Changing a nanobody's grip on a cyclophilin-like protein, one residue at a time

A glutamate sits among oily and aromatic side chains on this target, so a binder meets a negative charge and a greasy surface in the same small area. The target is a cyclophilin-like protein from Exiguobacterium, and the sequence shown may be one domain of it. The binder is a nanobody, a single antibody domain that grips with three loops called CDR1, CDR2 and CDR3.

Target sequence: MQIEIDDHVVVLELEPNKTTELLRKTAPFTIKMDDLHGNEKFHYFEQSFPVDPKLVRLIEAGDVMMYQNNCLVIFYETLKPTTRYTRIGKIKDVEQLLPRLGHGSVEVRFF
Starting nanobody sequence: QVQLQESGGGLVQPGGSLRLSCAASGTTIEGHIMGWYRQAPGKERELVASIATASSIYYAESVEGRFTISRDNVKNTLYLQMNSLKPEDTAMYYCRDYARNSWGQGTQVTVSS

Structure prediction before any mutation:
């Protein structure tokens, strides 16, 4: 699956699971992702996804997770989470996107 | 029906403290991404503090060290503790639940001698 932000296109390597199968079938789509300054971009879908939440020992920049059953999260910082996620995948070459992910809302196209 | 009701605003002297409450009904806010915004007269609404999914808390630079966001899941209420208040903190303060795309009606904070 590919992601586009501000004419930058990168590959999202999907984790094989029921969540990502539904997400792939929903593509192509564009969402506005809001910023929680310092850590993550997020989007609450109106639909729910099948999920299998697990503790993740370490989150790194480029990790993509589903929070609860309807909140897609792109991380752009390293952290040790205290909550559970369903892994969606990892963005390849995330360094190309880091300047776009730090501030404000951003439109993200998935295809 | 989701409703967010802010309270705890008022008139306070510089250096004083207030605790804002945002009581939720029609939804359970536990685990939700939540935030406090403010809007001063003639200015854009700005994010003041938020609770992220990874237990991260964000504060705007202008309030960091003075304000504390917290959540009481039993009371289903979001809080903003505001200490060392300054005149520039004068604004209408709004609670937001991102999971429900919901806003409260706001509570006025006025910091004046």
């Amino acid at each position: 699956m590919q992601i586009e932000i501000d004419d930058h296109v990168v590959v999202l390597e999907l984790e094989p699971n029921k969540t990502t199968e539904l997400l792939r079938k929903t593509a192509p789509f564009t969402i506005k992702m809001d910023d929680l300054h310092g850590n993550e971009k997020f989007h609450y879908f109106e639909q729910s996804f099948p999920v299998d939440p697990k503790l993740v020992r370490l989150i790194e920049a480029g990790d993509v997770m589903m929070y609860q059953n309807n909140c897609l999260v792109i991380f752009y910082e390293t952290l040790k989470p205290t909550t559970r996620y369903t892994r969606i995948g990892k963005i390849k070459d995330v360094e190309q996107l880091l300047p776009r992910l730090g501030h404000g809302s951003v439109e993200v196209r998935f295809f | 029906q989701v409703q967010l009701q802010e309270s705890g605003g008022g008139l306070v002297q510089p250096g004083g403290s207030l605790r804002l409450s945002c009581a939720a009904s029609g939804t359970t806010i536990e685990g939700h991404i939540m935030g406090w915004y403010r809007q001063a007269p003639g200015k854009e609404r700005e994010l003041v503090a938020s609770i992220a999914t990874a237990s991260s808390i964000y504060y705007a630079e202008s309030v960091e060290g003075r304000f504390t966001i917290s959540r009481d899941n039993v009371k289903n209420t979001l809080y903003l503790q505001m200490n060392s208040l300054k005149p520039e903190d004068t604004a209408m303060y709004y609670c937001r639940d991102y999971a429900r795309n919901s806003w409260g009606q706001g509570t006025q904070v006025t910091v004046s001698s």

Residues are numbered sequentially along each chain as shown. No nanobody described here has been made or tested in a laboratory; the structures and the effects on binding are all computed.

The glutamate is E40 of the target. The strands of the site also supply D34, L36, F42, Y44, Y67 and C71, and its loops supply H37, Q68, T82, T83 and Y85. In the starting model, I33 in the binder's CDR1 rests on the target's L36, F42 and Y44, and its backbone hydrogen-bonds to Y44. G31, also in CDR1, makes a backbone hydrogen bond to Y67. In CDR3, Y98 covers F42 and Y44, and A99 touches Y44. CDR2 does much of the rest: A52 meets L36, T53 hydrogen-bonds to E40 and Y85, S55 to T82, and S56 to N39. Each mutant below carries one change to the working design, meaning the best design so far.

I only have budget for variants predicted to improve binding. Does A54P qualify? A54 is in the binder's CDR2, where its small side chain rests on the target's L79 and its backbone hydrogen-bonds to Y85.
Result: It doesn't; predicted binding goes down, and the working design stays as it is. The model gives no reliable placement for P54, so its new contacts can't be read. Proline is rigid and restricts the backbone, which may disturb the hydrogen bond to Y85.

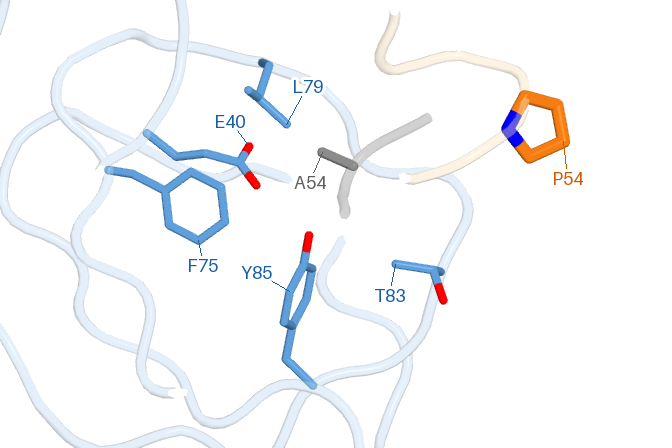
Close-up of A54P laid onto the earlier design's pose, with the old side chain gray, the new one orange, and target residues including L79 and Y85 blue. Dashes in these pictures mark polar contacts in a single prediction; the discussion ignores those that don't recur across predictions.

Is predicted binding to the target preserved in the Y98L variant? Y98 is in CDR3, and its aromatic ring lies against two aromatic target residues, F42 and Y44.
Result: No, it's strongly reduced in the prediction, and Y98 is kept. L98 can't be placed with confidence. Leucine is oily but has no aromatic ring, so the likely loss is ring-to-ring contact with F42 and Y44.

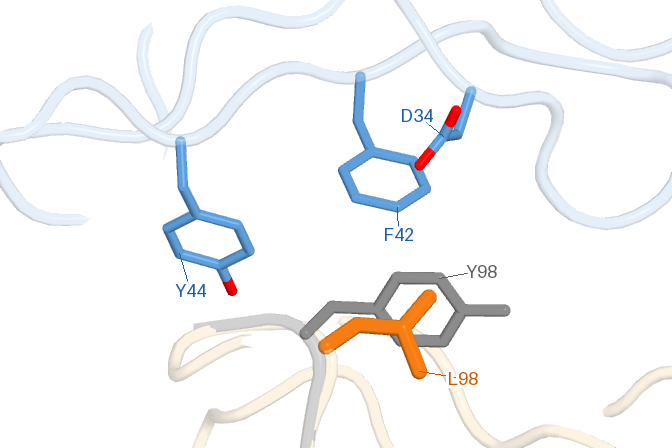
Close-up of Y98L with the target's D34, F42 and Y44.

Rate H32E for predicted binding: helps, hurts, or neutral? H32 is in CDR1, next to I33, and makes only light contact with the target's Y44 and Q68.
Result: Hurts, and by a large margin in the prediction, so H32 remains. The change brings in a negative charge, but E32 has no dependable position in the model. Contacts as slight as those of H32 don't explain so large a drop.

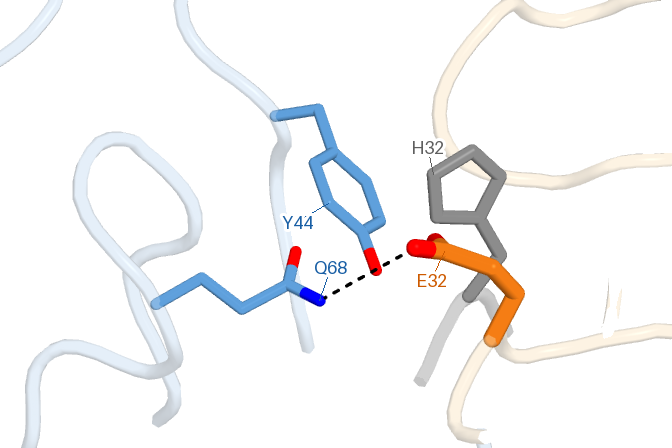
Close-up of H32E with the target's Y44 and Q68.

I only have budget for variants predicted to improve binding. Does Y58K qualify? Y58 is near the end of CDR2, where its ring rests on the target's H37.
Result: It qualifies; predicted binding goes up, and this mutant becomes the working design. K58 itself only grazes L36, H37 and N39. The gains appear around it: the binder's L47 now reaches L36 and H37, and S50 reaches L36, while A52 loses its firm contact with L36. Swapping a bulky ring for a slimmer, flexible chain may let these neighbors come closer.

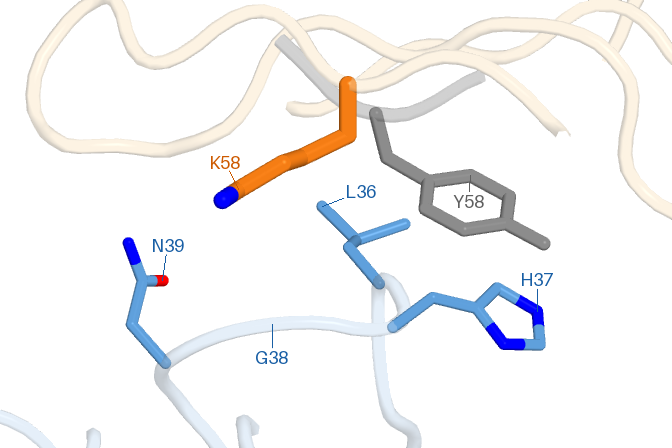
Close-up of Y58K with the target's L36, H37, G38 and N39.

Is predicted binding to the target preserved in the I57V variant? I57 is in CDR2 beside K58, and it has no lasting contact with the target.
Result: Yes, it's essentially preserved in the prediction, which is no reason to replace the working design. V57 makes no lasting contact either, although T53 gains a backbone hydrogen bond to E40. One oily side chain replaces another, slightly smaller one away from the target, so little change is to be expected.

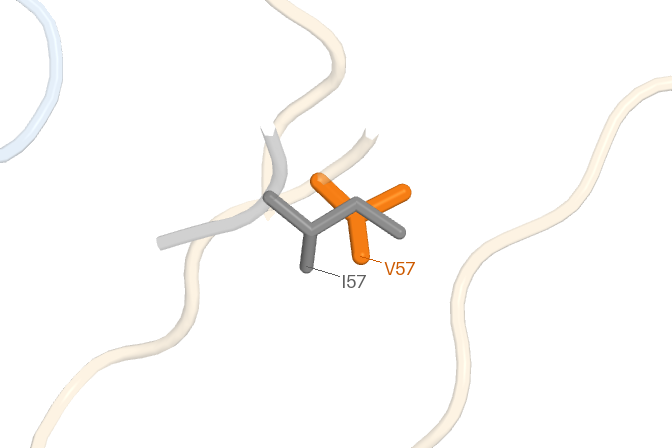
Close-up of I57V, with no target residue close enough to be drawn.

Rate A52K for predicted binding: helps, hurts, or neutral? A52 is in the middle of CDR2, and in the working design its short side chain only skims the target's L36 and E40.
Result: Helps, and by a large margin in the prediction; the mutant with K52 is the new working design. K52 forms a salt bridge with E40, hydrogen-bonds to Y85, and lies along L36 and Y67. The binder also shifts on the target. S50 now hydrogen-bonds to H37, and T53 hydrogen-bonds to T82 and touches T83, while L47 and S50 give up the contacts they gained with Y58K. The likely main reason is charge: a positive lysine meets the negative E40.

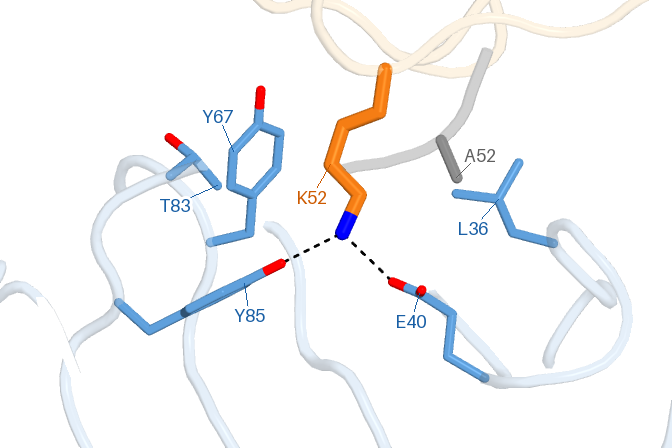
Close-up of A52K with target residues including L36, E40, Y67 and Y85.

I only have budget for variants predicted to improve binding. Does I33F qualify? I33, in CDR1, sits against the target's L36, F42 and Y44, with a backbone hydrogen bond to Y44.
Result: It doesn't; predicted binding goes down sharply, and I33 stays. F33 keeps every one of those contacts and adds Y67 and C71, so the contact list doesn't explain the loss. Phenylalanine is larger than isoleucine, and a poor fit for the extra bulk is one possibility.

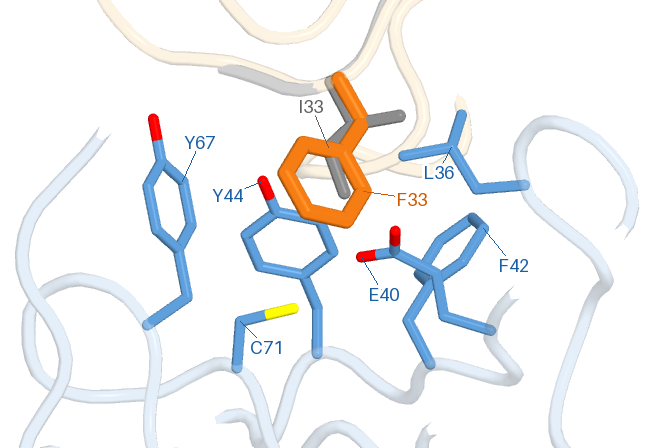
Close-up of I33F with target residues including L36, F42, Y44, Y67 and C71.

Is predicted binding to the target preserved in the K52L variant? K52 is the CDR2 lysine that pairs with E40, hydrogen-bonds to Y85, and rests on L36 and Y67.
Result: No, it's reduced in the prediction, and the lysine is retained. L52 still covers L36 and Y67 but makes neither the salt bridge nor the hydrogen bond, and T53 loses touch with T83. Leucine has no charge to offer E40, which is probably the main cost.

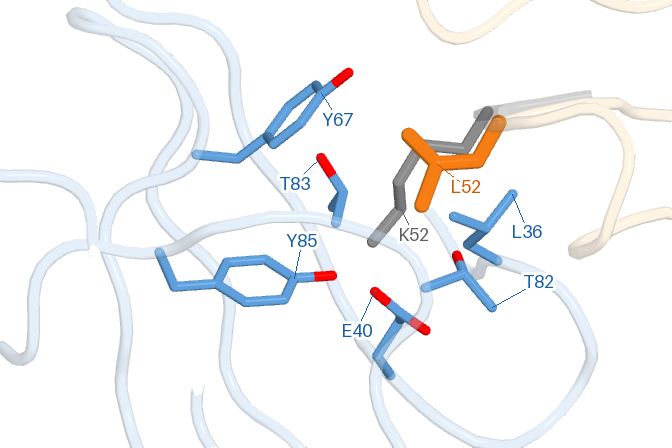
Close-up of K52L with target residues including L36, E40, Y67 and Y85.

Rate T53R for predicted binding: helps, hurts, or neutral? T53 is in CDR2 next to K52, where it hydrogen-bonds to the target's T82 and touches T83.
Result: Hurts, and badly in the prediction, so T53 is kept. R53 hydrogen-bonds to Y67 instead and drops both threonine contacts, although S55 picks up a hydrogen bond to T82. Arginine is much larger than threonine, and its bulk probably spoils a compact fit against T82 and T83.

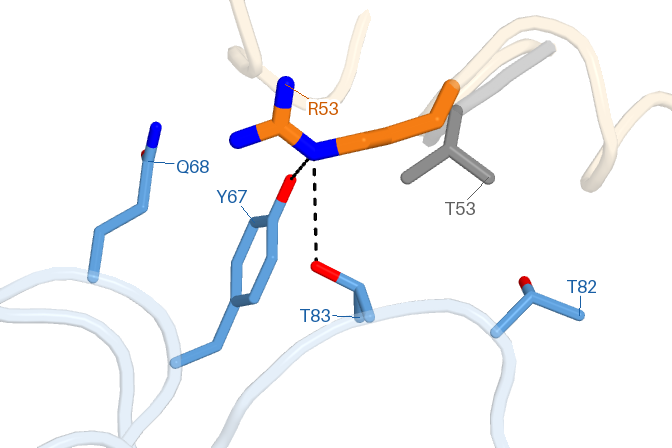
Close-up of T53R with the target's Y67, Q68, T82 and T83.

I only have budget for variants predicted to improve binding. Does K52Y qualify? The change again removes the CDR2 lysine, with its salt bridge to E40, its hydrogen bond to Y85 and its contacts with L36 and Y67.
Result: It doesn't; predicted binding goes down by a wide margin, and K52 stays in place. Y52 still touches L36 and Y67, keeps a hydrogen bond to Y85 and rests on it too. What it lacks is the charge for E40, which fits the loss seen with K52L. The contacts don't show why tyrosine fares so badly when it touches this much.

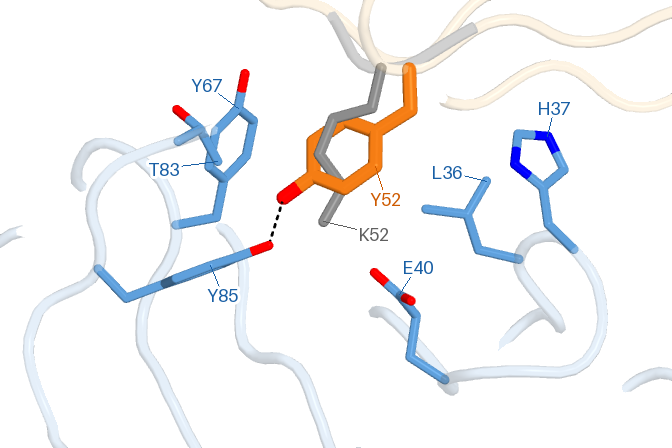
Close-up of K52Y with target residues including L36, E40, Y67 and Y85.

Is predicted binding to the target preserved in the S56H variant? S56 is in CDR2, and its small polar side chain hydrogen-bonds to the target's H37.
Result: No, it's greatly reduced in the prediction, and the working design is unchanged. H56 still hydrogen-bonds to H37, adds a hydrogen bond to E40, and lies against H37. On contacts alone this should look like a gain, so they don't account for the result; the larger side chain may simply fit poorly.

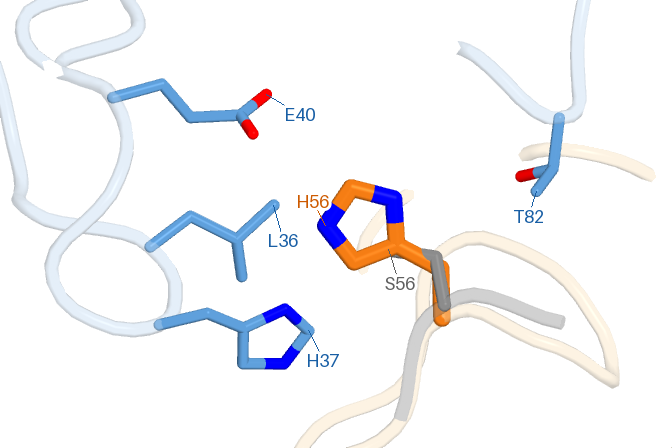
Close-up of S56H with the target's L36, H37, E40 and T82.

Rate S56L for predicted binding: helps, hurts, or neutral? The same serine, with its hydrogen bond to H37, now gives way to a larger, oily side chain.
Result: Hurts, with a large predicted loss, and S56 remains. L56 only brushes H37 and T82. Nearby, T53 loses its contacts with T82 and T83, while S55 trades its packing against T82 for a hydrogen bond to it. Leucine can't form the side-chain hydrogen bond that serine makes, a likely part of the cost.

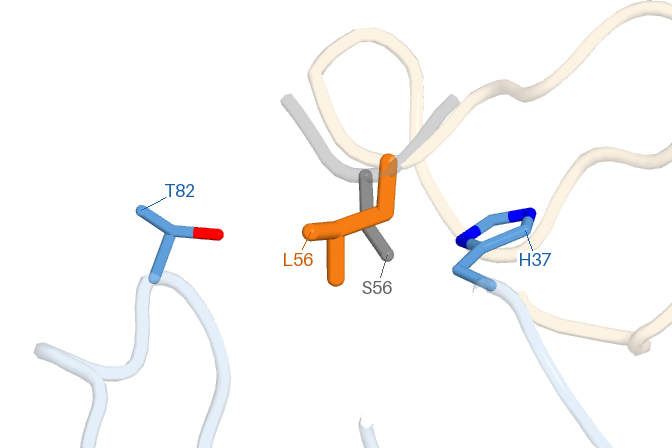
Close-up of S56L with the target's H37 and T82.

I only have budget for variants predicted to improve binding. Does Y98F qualify? In the working design, the CDR3 tyrosine lies against the target's D34, F42 and Y44.
Result: It doesn't; predicted binding is flat, and Y98 stays. F98 keeps F42 and Y44 and loses only the contact with D34. The two side chains differ by a single hydroxyl group, so the aromatic ring probably does most of the work here.

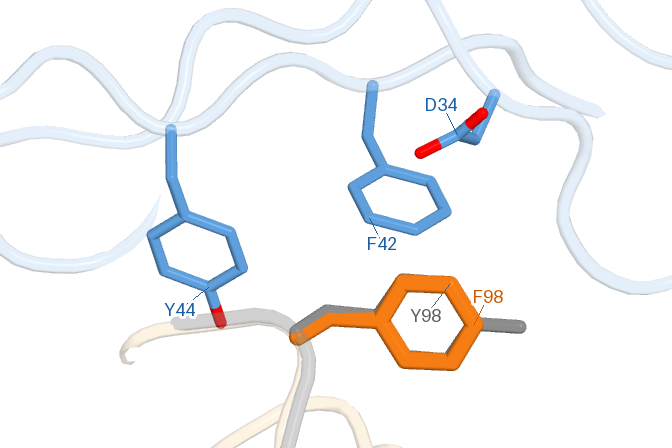
Close-up of Y98F with the target's D34, F42 and Y44.

Is predicted binding to the target preserved in the S50R variant? S50 is at the start of CDR2 and hydrogen-bonds to the target's H37 through both its backbone and its side chain.
Result: No, it's heavily reduced in the prediction, and S50 is retained. R50 has no trustworthy position in the model, so its contacts stay unknown. Arginine is far bulkier than serine, and there may be no room for it so close to H37.

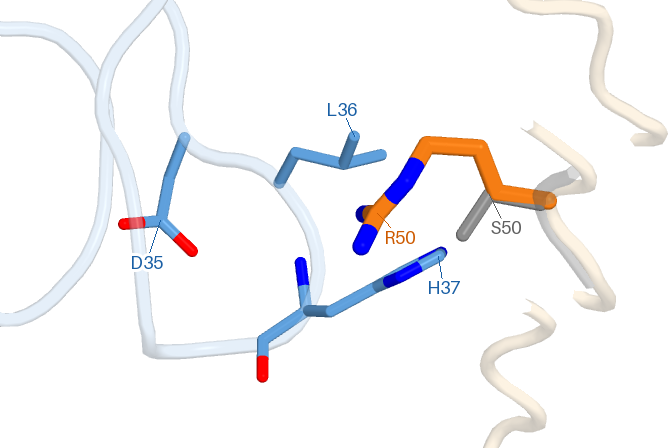
Close-up of S50R laid onto the earlier design's pose, with the target's D35, L36 and H37.

Rate S50L for predicted binding: helps, hurts, or neutral? The change replaces the same serine, and its two hydrogen bonds to H37, with an oily side chain.
Result: Hurts, again by a large margin in the prediction, and S50 stays. L50 rests on L36, but both hydrogen bonds to H37 are gone. I33 loses L36, and T53 loses T82 and T83. New bonds elsewhere, including a salt bridge from K58 to D35, don't make up for this. Leucine is larger than serine and not polar, and either difference could be to blame.

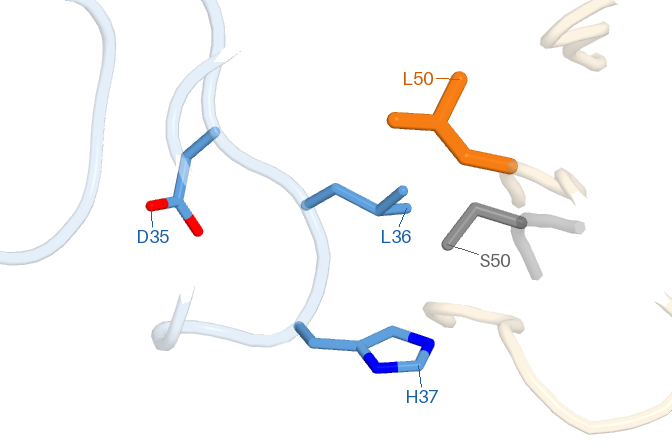
Close-up of S50L with the target's D35, L36 and H37.

I only have budget for variants predicted to improve binding. Does Y98R qualify? The CDR3 ring that covers D34, F42 and Y44 is exchanged for a long, positively charged chain.
Result: It doesn't; predicted binding goes down steeply, and Y98 is kept. The model can't settle on a position for R98. Arginine has no aromatic ring to set against F42 and Y44, a likely reason that also fits the results for leucine and phenylalanine.

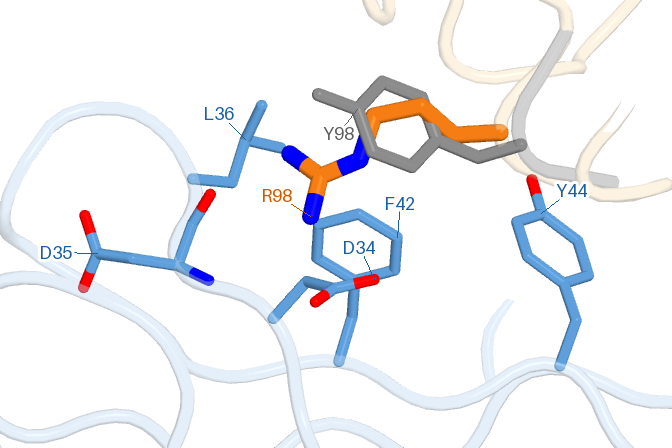
Close-up of Y98R laid onto the earlier design's pose, with target residues including D34, F42 and Y44.

Is predicted binding to the target preserved in the S56G variant? Here S56, which hydrogen-bonds to H37, loses its side chain altogether.
Result: No, it's much reduced in the prediction, and the serine remains. G56 only grazes H37, and S55 no longer rests on T82. With no side chain, glycine can't replace serine's hydrogen bond, which probably accounts for some of the loss.

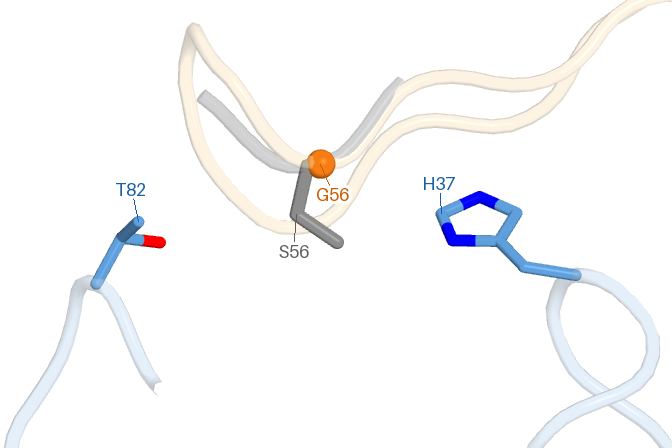
Close-up of S56G with the target's H37 and T82.

Rate I33W for predicted binding: helps, hurts, or neutral? I33 is the CDR1 residue set against L36, F42 and Y44, and tryptophan is the largest side chain there is.
Result: Hurts, with a large predicted loss, so I33 stays. W33 has no dependable placement. As with phenylalanine, too much bulk for the space is a plausible reason, though the model doesn't show it directly.

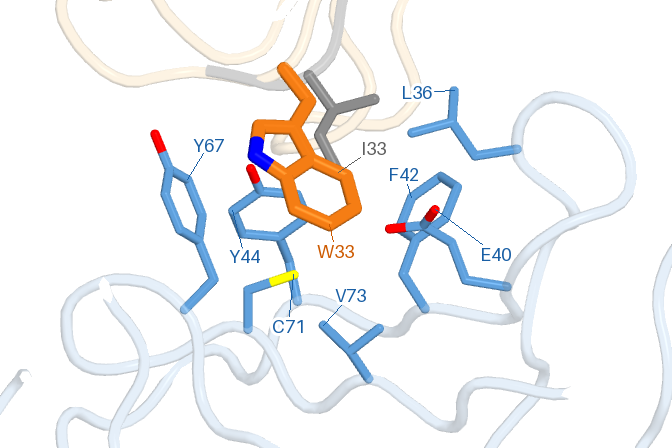
Close-up of I33W with target residues including L36, F42, Y44, Y67 and C71.

The best design overall is the starting nanobody with two changes, Y58K + A52K, and its predicted binding is far better than the starting design's.

Final nanobody sequence: QVQLQESGGGLVQPGGSLRLSCAASGTTIEGHIMGWYRQAPGKERELVASIKTASSIKYAESVEGRFTISRDNVKNTLYLQMNSLKPEDTAMYYCRDYARNSWGQGTQVTVSS

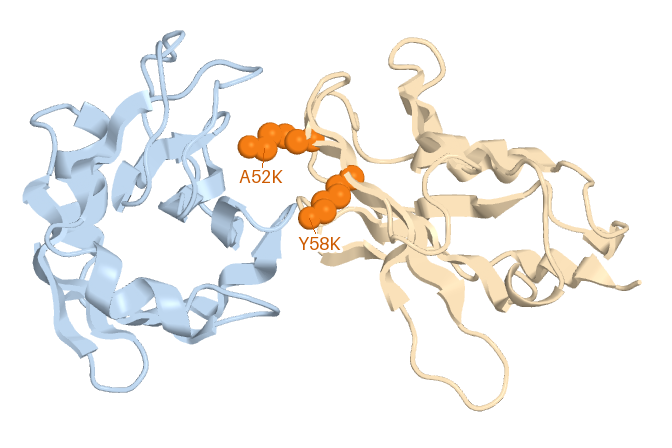
The whole final complex, with the target pale blue, the binder pale orange, and the side chains that differ from the start shown as orange spheres.

What does this target want from a binder? The predictions favor a positive charge facing E40. Lysine at binder position 52 supplies it while also touching L36, Y67 and Y85; alanine, leucine and tyrosine all do worse there. They favor an aromatic ring at position 98, against F42 and Y44: tyrosine and phenylalanine are about equal, while leucine and arginine fall far behind.

At position 33 they favor isoleucine, an oily residue of moderate size, over phenylalanine and tryptophan. Small polar residues suit the stretch facing H37, T82 and T83: serine at 50 and 56, and threonine at 53. Every replacement tried at these three positions brings a large predicted loss. At 56 a hydrogen bond to H37 isn't enough, since histidine keeps one and still does much worse.

Lysine is favored over tyrosine at position 58, but that rests on a single comparison, and the benefit seems to come through its neighbors. Position 57 accepts valine as readily as isoleucine. The predictions advise against proline at 54 and glutamate at 32, though each was tried only once, in the starting design. They also advise against judging a change by its number of contacts: I33F and S56H both add contacts, and both are predicted to bind far worse.